# Editing a nanobody against a bS18 acetyltransferase

The target was [ribosomal protein bS18]-alanine N-acetyltransferase from Neisseriaceae.

Target sequence: MKTNRLAQPNDLADLQRIDTQSNPSAWTAAHFEAACTSPHDTVLVLQQQQHIVAFIVWQTVCDEMELHLIATDTAYRQQGCASALIEHMLHVAHQQNIARIFLEVRQSNHAAQQLYAKHGFVHIATRKNYYSNGENAWIMERLC

Starting nanobody, numbered sequentially rather than by an antibody scheme: EVQLVESGGGLVQAGGSLRLSCVASGIDIEYATLAWYRQPPGNERDWVATIGNMGTKYADSVKGRFTVSRDNAKNTLYLQMNSLEPEDTATYYCWDRFYTIWGQGTLVTVSS

Modelled complex:
């Protein structure tokens, strides 16, 4: 059984470990700690037994949200972990009367693009040379 | 059922102090991230302070005057308000980040 909860200090090493598995621009422990203390950011983890298997980070400003990061431990992929976290974020967006949610995703990351599209995100713009390797980012938006 | 109940509001003169309480039920505040917000008459809710296990943050307008704390044994969040000013007049709410639940609020009126 997998359950959602807010990240705790003992999770920081696992958050960094999981992000490093698939994110060329992985966040440091300091980035996660700053998000956990921010009044505008939420760091949610998905826990199975005593293990962190996935996480999501989003920011809320006024009536808008931005999905900053989402990652699933490679050992737990294709078990609906990322979708469960997105569904929680969407529930929070509804509760807080959020008008729109947006995110940036690498143009080459087709799996993430498909995941976001499944949850109602639509490609609205491309930022050229956004990532450090020169790769473009898709800007995707979900109207709430 | 998760509930947050604020208390301790009242009328106080400018320069005075007041301590607000928020009693939680249905959650264990030791692992929660909780915040105080305030809504001045005729205005929107403004963030005041947040406390969780990663740390504590305050809005610039209250730094040095307000202190947030927790008593885990009583499952209670506190807001100690010192050097109160008339612009601190508002209904004060506690809020839980995970459940996105608000309390009913407690009114603080600061007279000049």
């Amino acid at each position: 059984m997998k359950t959602n909860r807010l990240a705790q200090p003992n999770d920081l090493a696992d958050l960094q470990r999981i992000d490093t598995q698939s994110n060329p621009s992985a966040w440091t422990a300091a980035h996660f700690e700053a998000a956990c203390t921010s009044p505008h950011d939420t760091v949610l983890v998905l826990q199975q037994q005593q293990h962190i298997v996935a996480f999501i980070v989003w920011q809320t400003v006024c009536d808008e949200m931005e999905l900053h990061l989402i990652a699933t431990d490679t050992a737990y992929r294709q078990q609906g972990c990322a979708s469960a976290l997105i569904e929680h974020m969407l529930h929070v967006a509804h509760q807080q009367n959020i008008a729109r949610i947006f995110l940036e995703v690498r143009q080459s990351n087709h799996a993430a693009q498909q995941l976001y599209a499944k949850h109602g995100f639509v490609h609205i713009a491309t930022r050229k040379n956004y990532y450090s390797n020169g790769e473009n980012a898709w800007i995707m938006e979900r109207l709430c | 059922e998760v509930q947050l109940v604020e208390s301790g509001g009242g009328l106080v003169q400018a320069g005075g102090s007041l301590r607000l309480s928020c009693v939680a039920s249905g959650i264990d505040i030791e692992y929660a991230t909780l915040a105080w917000y305030r809504q001045p008459p005729g205005n929107e809710r403004d963030w005041v302070a947040t406390i969780g296990n990663m740390g504590t943050k305050y809005a610039d307008s209250v730094k040095g005057r307000f202190t947030v704390s927790r008593d885990n044994a009583k499952n209670t969040l506190y807001l100690q308000m010192n050097s109160l000013e008339p612009e601190d007049t508002a209904t004060y709410y506690c809020w839980d980040r995970f459940y996105t639940i608000w309390g009913q609020g407690t009114l603080v009126t600061v007279s000049s």

Every structure and outcome here was predicted by computer, and none was measured in a laboratory.

## Arg97His

Arg97, in the nanobody's CDR3, lay against target Leu6, Pro39 and Thr42 and hydrogen-bonded to the backbone of Ser38, Pro39 and Asp41. Histidine here was predicted to diminish binding sharply, so the starting sequence remained the working design. The mutant could not be placed reliably on the target. Shorter and mostly uncharged, histidine was probably a poor partner for that stretch of backbone.

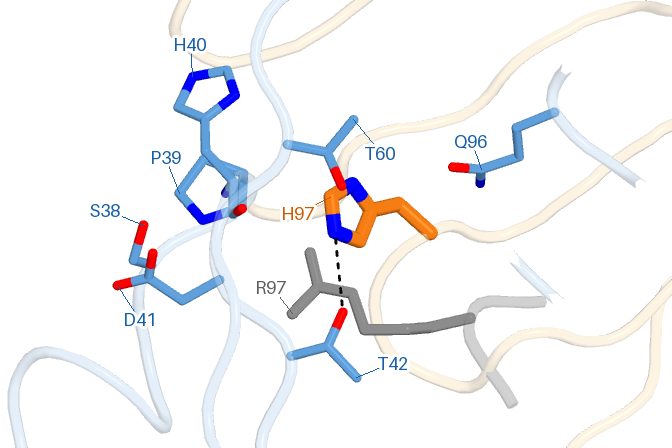
Arg97His, with the old side chain gray, the new one orange and target residues, including Ser38, Pro39, Asp41 and Thr42, blue. Only one of the repeated predictions is pictured each time, with dashes for its possible hydrogen bonds; a bond that most other predictions lack is treated as absent in the text.

## Thr50Gly

Thr50 in CDR2 only grazed target Pro39. Removing its side chain was expected to hurt badly, and the edit was dropped. No dependable complex emerged. So faint a contact does not explain the loss, though glycine may have loosened the nanobody's local structure.

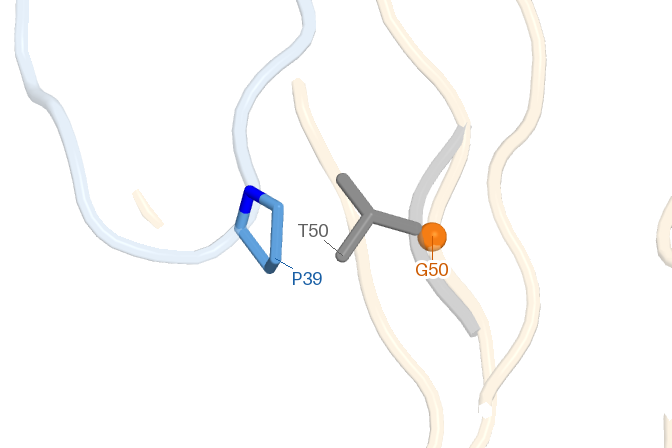
Thr50Gly, overlaid on the earlier design's pose, beside target Pro39.

## Tyr31Arg

Tyr31 in CDR1 hydrogen-bonded through its backbone to target Gln8. With arginine, the modelled interaction became far weaker, and tyrosine stayed. The mutant's position on the target was uncertain. A backbone bond needs no particular side chain, so the contacts leave the cause open.

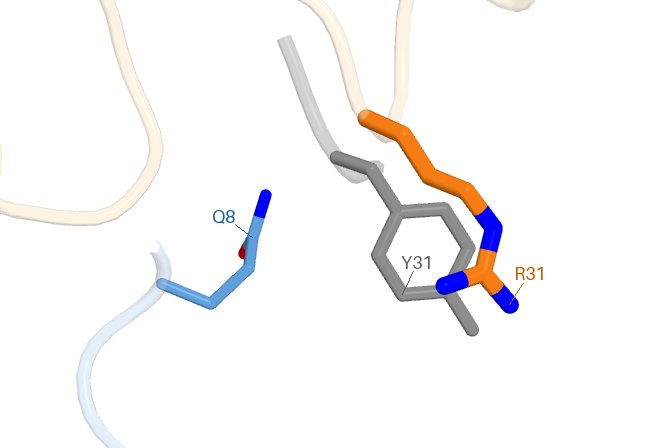
Tyr31Arg beside target Gln8.

## Phe98Tyr

Phe98 in CDR3 nestled against target strand residues Asn4, Arg5, Leu6 and Leu44 and helix residue His88. Tyrosine was predicted to be severely damaging and was rejected. No trustworthy arrangement was found, perhaps because this partly greasy site had neither room nor a partner for the added hydroxyl.

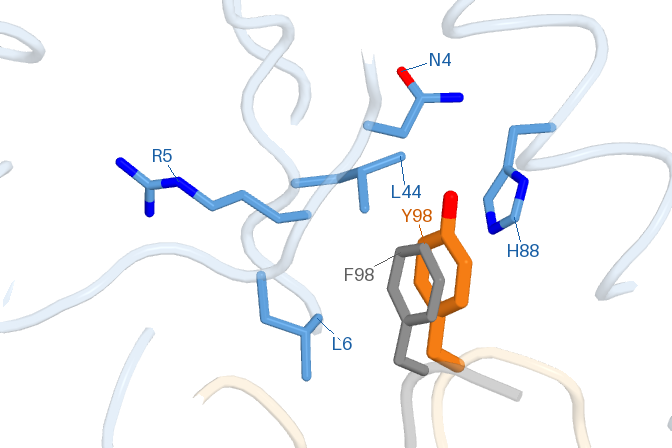
Phe98Tyr among target Asn4, Arg5, Leu6, Leu44 and His88.

## Met54Phe

Met54 in CDR2 touched target Gln8, Pro9, Leu12 and Cys36. Phenylalanine was predicted to boost binding greatly and entered the working design. Its ring kept those contacts and added target Ala7, Glu33 and Thr37. A broad, rigid side chain probably filled this space between helical segments better than flexible methionine.

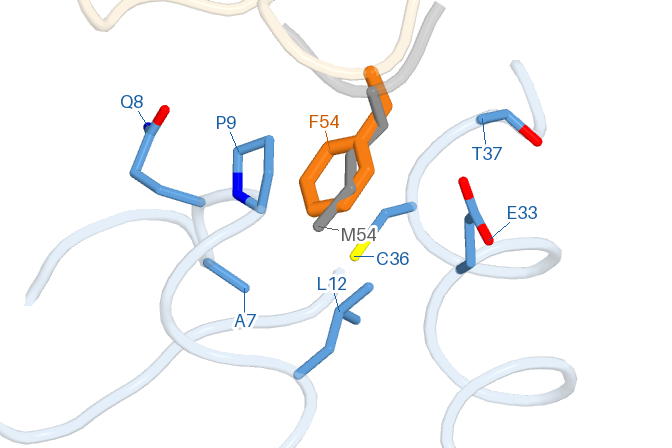
Met54Phe among target Ala7, Gln8, Pro9, Leu12, Glu33, Cys36 and Thr37.

## Tyr99His

Tyr99 in CDR3 had no consistent contact with the target. The histidine mutant was expected to be a much weaker binder and was set aside. It gave no reliable complex. Direct contacts cannot account for this, although tyrosine might have supported the loop carrying nanobody residues 97 and 98.

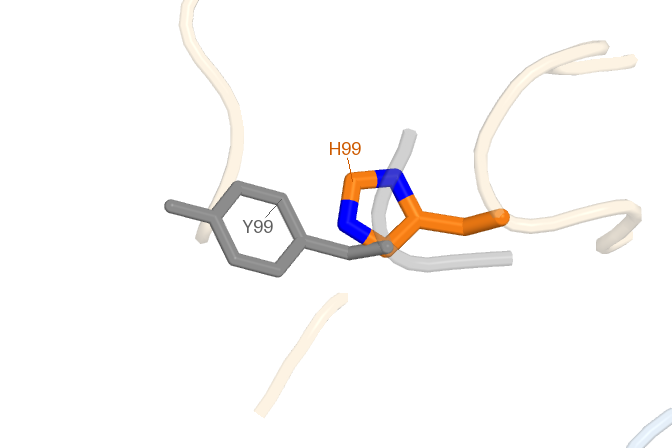
Tyr99His, with no target residue near enough to show.

## Arg97Lys

Nanobody Arg97 still rested on target Leu6, Pro39 and Thr42, bonding to the backbone of Ser38, Pro39 and Asp41. Lysine made the modelled interaction stronger and was carried forward alongside Phe54. It gave up the contacts with target Pro39 but retained the others. Its compact charged tip may have suited the backbone carbonyls better than arginine's wide guanidinium group.

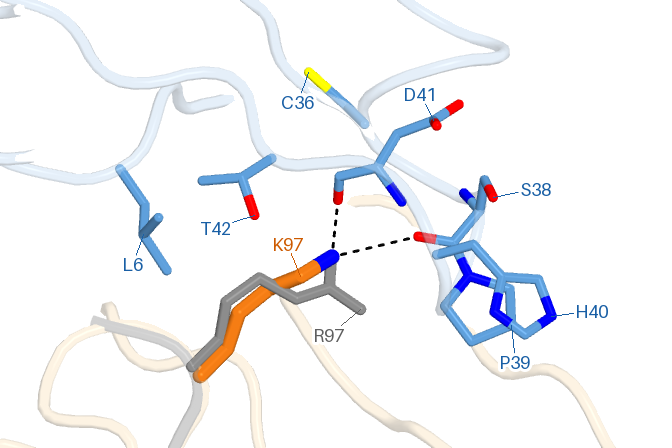
Arg97Lys near target Leu6, Ser38, Pro39, Asp41 and Thr42.

## Tyr99His alongside Lys97

Nanobody Tyr99, still without a lasting target contact, was changed to histidine again, now with Lys97 present. The edit was expected to hurt and was not kept. Histidine also failed to engage the target, again suggesting an indirect effect.

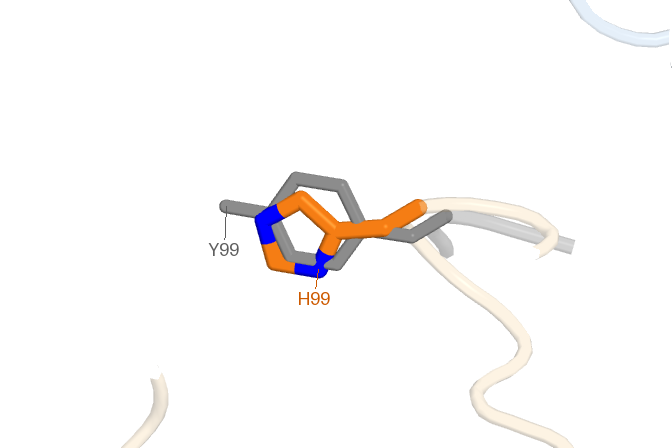
Tyr99His, with no target residue within drawing range.

## Phe54Met

Nanobody Phe54 spanned target Ala7, Gln8, Pro9, Leu12, Glu33, Cys36 and Thr37. Returning to methionine was predicted to diminish binding greatly, so phenylalanine remained. The contacts with target Ala7, Glu33 and Thr37 disappeared, supporting the idea that the ring's wider coverage mattered.

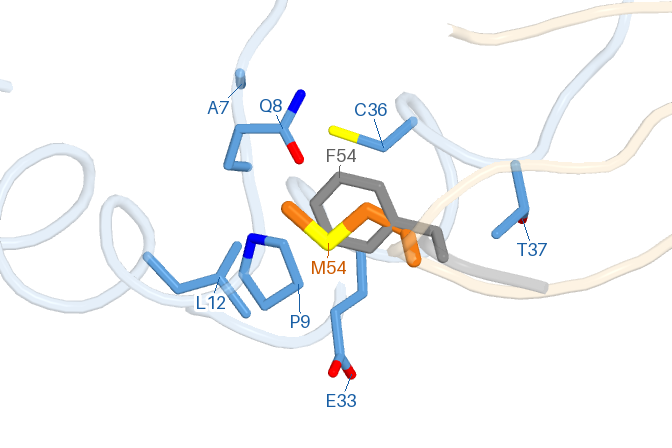
Phe54Met among target Ala7, Gln8, Pro9, Leu12, Glu33, Cys36 and Thr37.

## Phe98Met

Nanobody Phe98 occupied the site formed by target Asn4, Arg5, Leu6, Leu44 and His88. Methionine was expected to give a weaker binder, and the working design was unchanged. It reached the same residues and added a backbone hydrogen bond to target His88, while nanobody framework residue Trp47 lost contact with target Pro39. A flexible chain probably fitted less snugly than a flat ring.

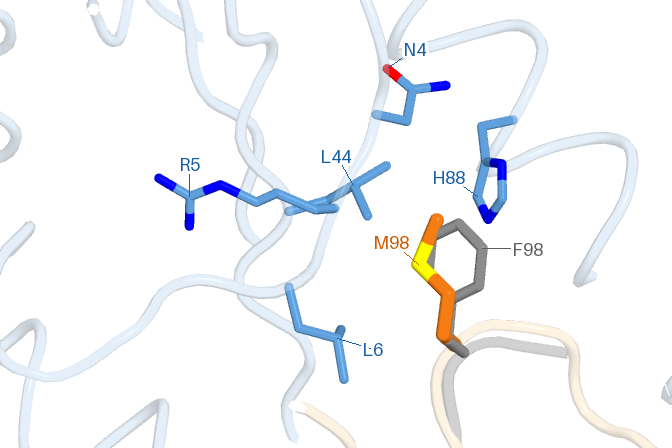
Phe98Met against target Asn4, Arg5, Leu6, Leu44 and His88.

## Phe98Val

Valine next replaced the same nanobody ring, which lay between the target's strands and His88. The modelled interaction weakened drastically, and Phe98 was retained. The mutant had no convincing placement. Valine is hydrophobic, but was probably too short to fill the site.

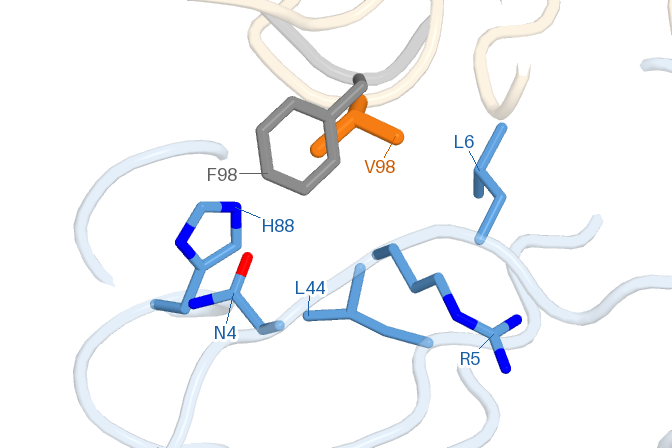
Phe98Val near target Asn4, Arg5, Leu6, Leu44 and His88.

## Lys97His

Nanobody Lys97 touched target Leu6 and Thr42 and hydrogen-bonded to the backbone of Ser38 and Asp41. Histidine was predicted to be highly damaging and was discarded. It kept the packing and the bond to target Asp41, and gained a bond to Thr42, but lost the one to Ser38. The new bond apparently could not make up for reduced reach and charge.

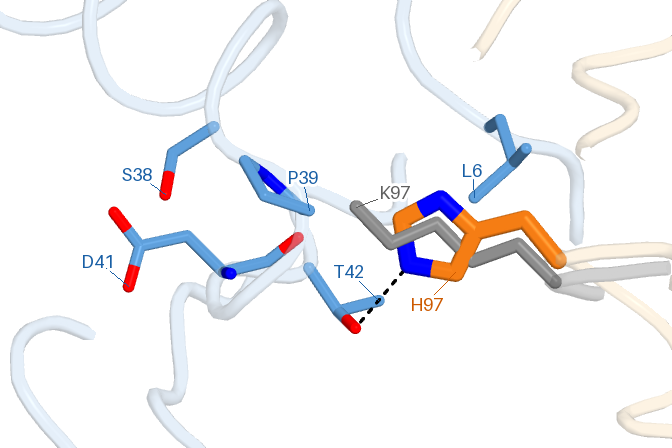
Lys97His beside target Leu6, Ser38, Pro39, Asp41 and Thr42.

## Thr100Met

In the working design, CDR3 residue Thr100 leaned on Val92 and Gln96 of a target helix. Methionine was expected to hurt considerably and was not adopted. It touched the same residues, but nanobody Trp47 parted from target Pro39. The longer side chain may have nudged the nanobody out of position.

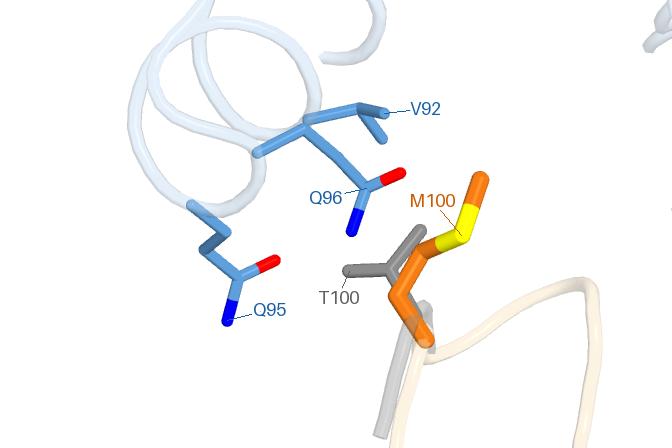
Thr100Met facing target Val92, Gln95 and Gln96.

## Asn53Phe

Asn53 in CDR2 hydrogen-bonded to target Gln8 and touched Pro9. Phenylalanine was predicted to be tolerated, with no clear gain, so asparagine stayed. The ring lay against target Gln8, while the Pro9 contact and the hydrogen bonds from nanobody residues 53 and 31 were lost. Either the new packing compensated or those contacts contributed little.

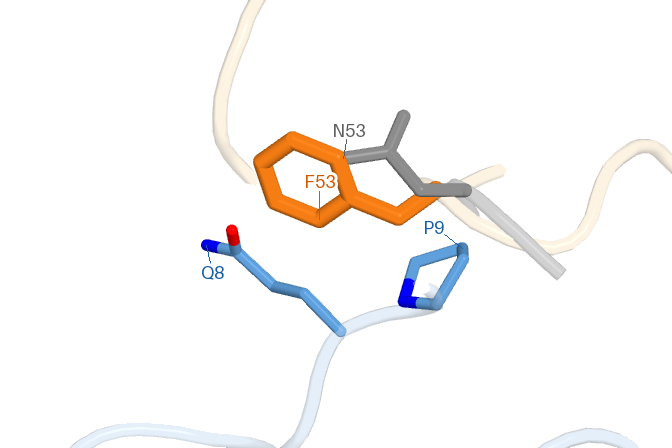
Asn53Phe beside target Gln8 and Pro9.

## Phe54Tyr

This edit added a hydroxyl to nanobody Phe54, whose target neighbours included Pro9, Leu12, Glu33 and Cys36. The mutant was expected to be a far weaker binder and was dropped. Tyrosine formed a hydrogen bond to the backbone of target Gln8 but no longer touched Glu33. Accommodating a polar group probably cost more than the bond returned.

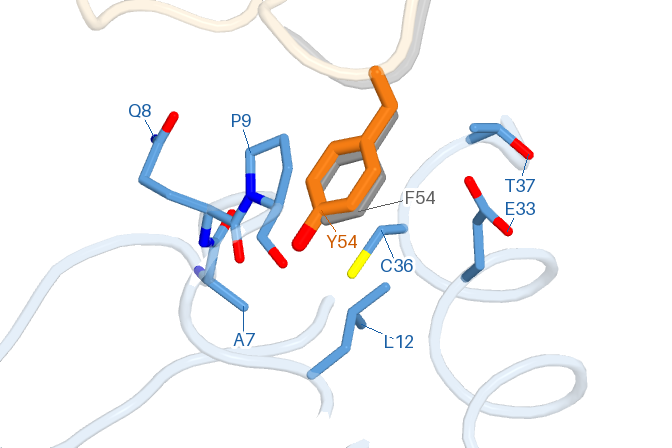
Phe54Tyr among target Ala7, Gln8, Pro9, Leu12, Glu33, Cys36 and Thr37.

## Lys97Gly

Glycine removed the nanobody side chain that contacted target Leu6 and Thr42 and the backbone of Ser38 and Asp41. Predicted binding diminished steeply, and Lys97 stayed. No credible complex was obtained, consistent with the loss of an anchor.

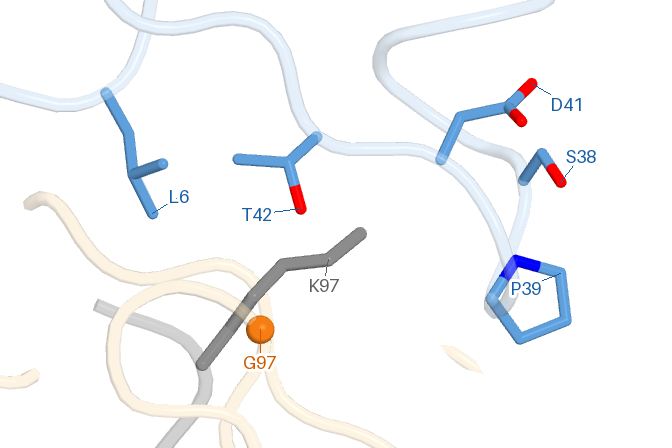
Lys97Gly near target Leu6, Ser38, Pro39, Asp41 and Thr42.

## Thr100Gly

Nanobody Thr100, resting on target Val92 and Gln96, was trimmed to glycine. The edit was predicted to be advantageous and joined the working design.

Gly100 only brushed target Val92, Gln95 and Gln96, but other nanobody residues gained contacts. Trp95 met target Gln96, Ile101 met target Gln95, and the Phe98 backbone bonded to target His88. Meanwhile, nanobody Tyr31 and Asn53 lost their hydrogen bonds to target Gln8, and Asn53 left target Pro9. Removing the side chain probably let CDR3 settle closer to the helix.

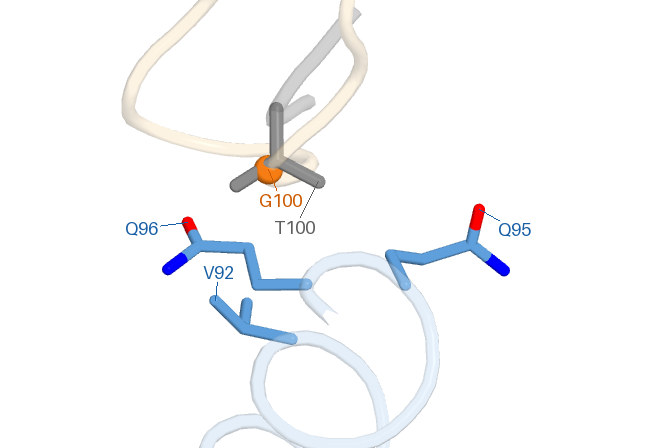
Thr100Gly facing target Val92, Gln95 and Gln96.

## Gly100Leu

Nanobody Gly100 skimmed target Val92, Gln95 and Gln96. Leucine made the modelled interaction much weaker, so glycine was kept. The new side chain pressed on target Val92 and Gln95. Nanobody Trp95, Phe98 and Ile101 lost their recently gained contacts, while Tyr31 and Asn53 recovered theirs. This reversal suggested that bulk here held CDR3 away from the helix.

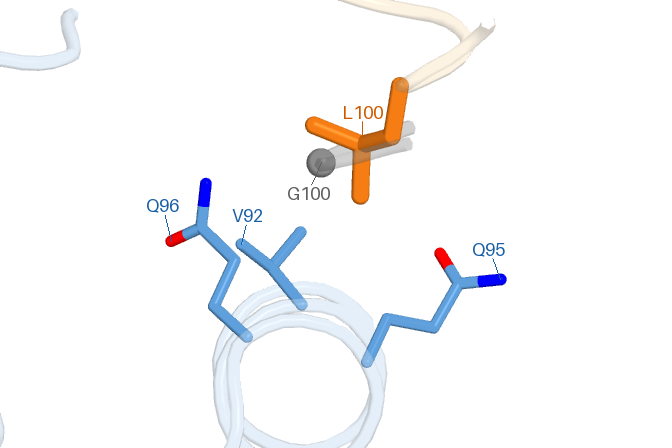
Gly100Leu facing target Val92, Gln95 and Gln96.

## The final design: Met54Phe/Arg97Lys/Thr100Gly

The best design carried Met54Phe/Arg97Lys/Thr100Gly. It was expected to be a far stronger binder than the starting nanobody, and its interface was modelled with confidence.

Final sequence: EVQLVESGGGLVQAGGSLRLSCVASGIDIEYATLAWYRQPPGNERDWVATIGNFGTKYADSVKGRFTVSRDNAKNTLYLQMNSLEPEDTATYYCWDKFYGIWGQGTLVTVSS

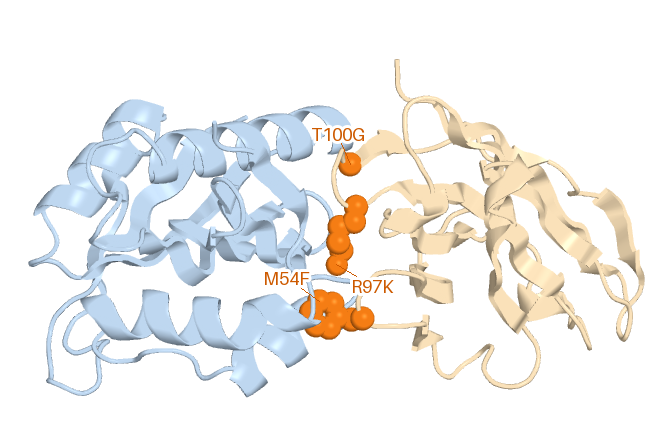
The final complex, with the target pale blue, the nanobody pale orange and the side chains changed from the start as orange spheres.

## What this target wants from a binder

The predictions favored three nanobody anchors. Phenylalanine at 54 covered the patch around target Pro9, Leu12 and Cys36, and phenylalanine at 98 covered the one around target Leu6, Leu44 and His88. At 97, a long, positively charged side chain, preferably lysine, reached the backbone of target Ser38 and Asp41.

They also favored glycine at 100, apparently leaving room for nanobody Trp95 and Ile101 to meet target Gln96 and Gln95. Nanobody Trp47 and Lys57 added contacts with target Pro39 and Thr37, while position 53 accepted asparagine or phenylalanine.

The predictions argued against tyrosine or methionine at either phenylalanine anchor, valine at 98, histidine or glycine at 97, and bulk at 100, even where a new hydrogen bond formed. They also favored keeping nanobody Tyr31, Thr50 and Tyr99 over the replacements tried, although those side chains made little or no contact with the target.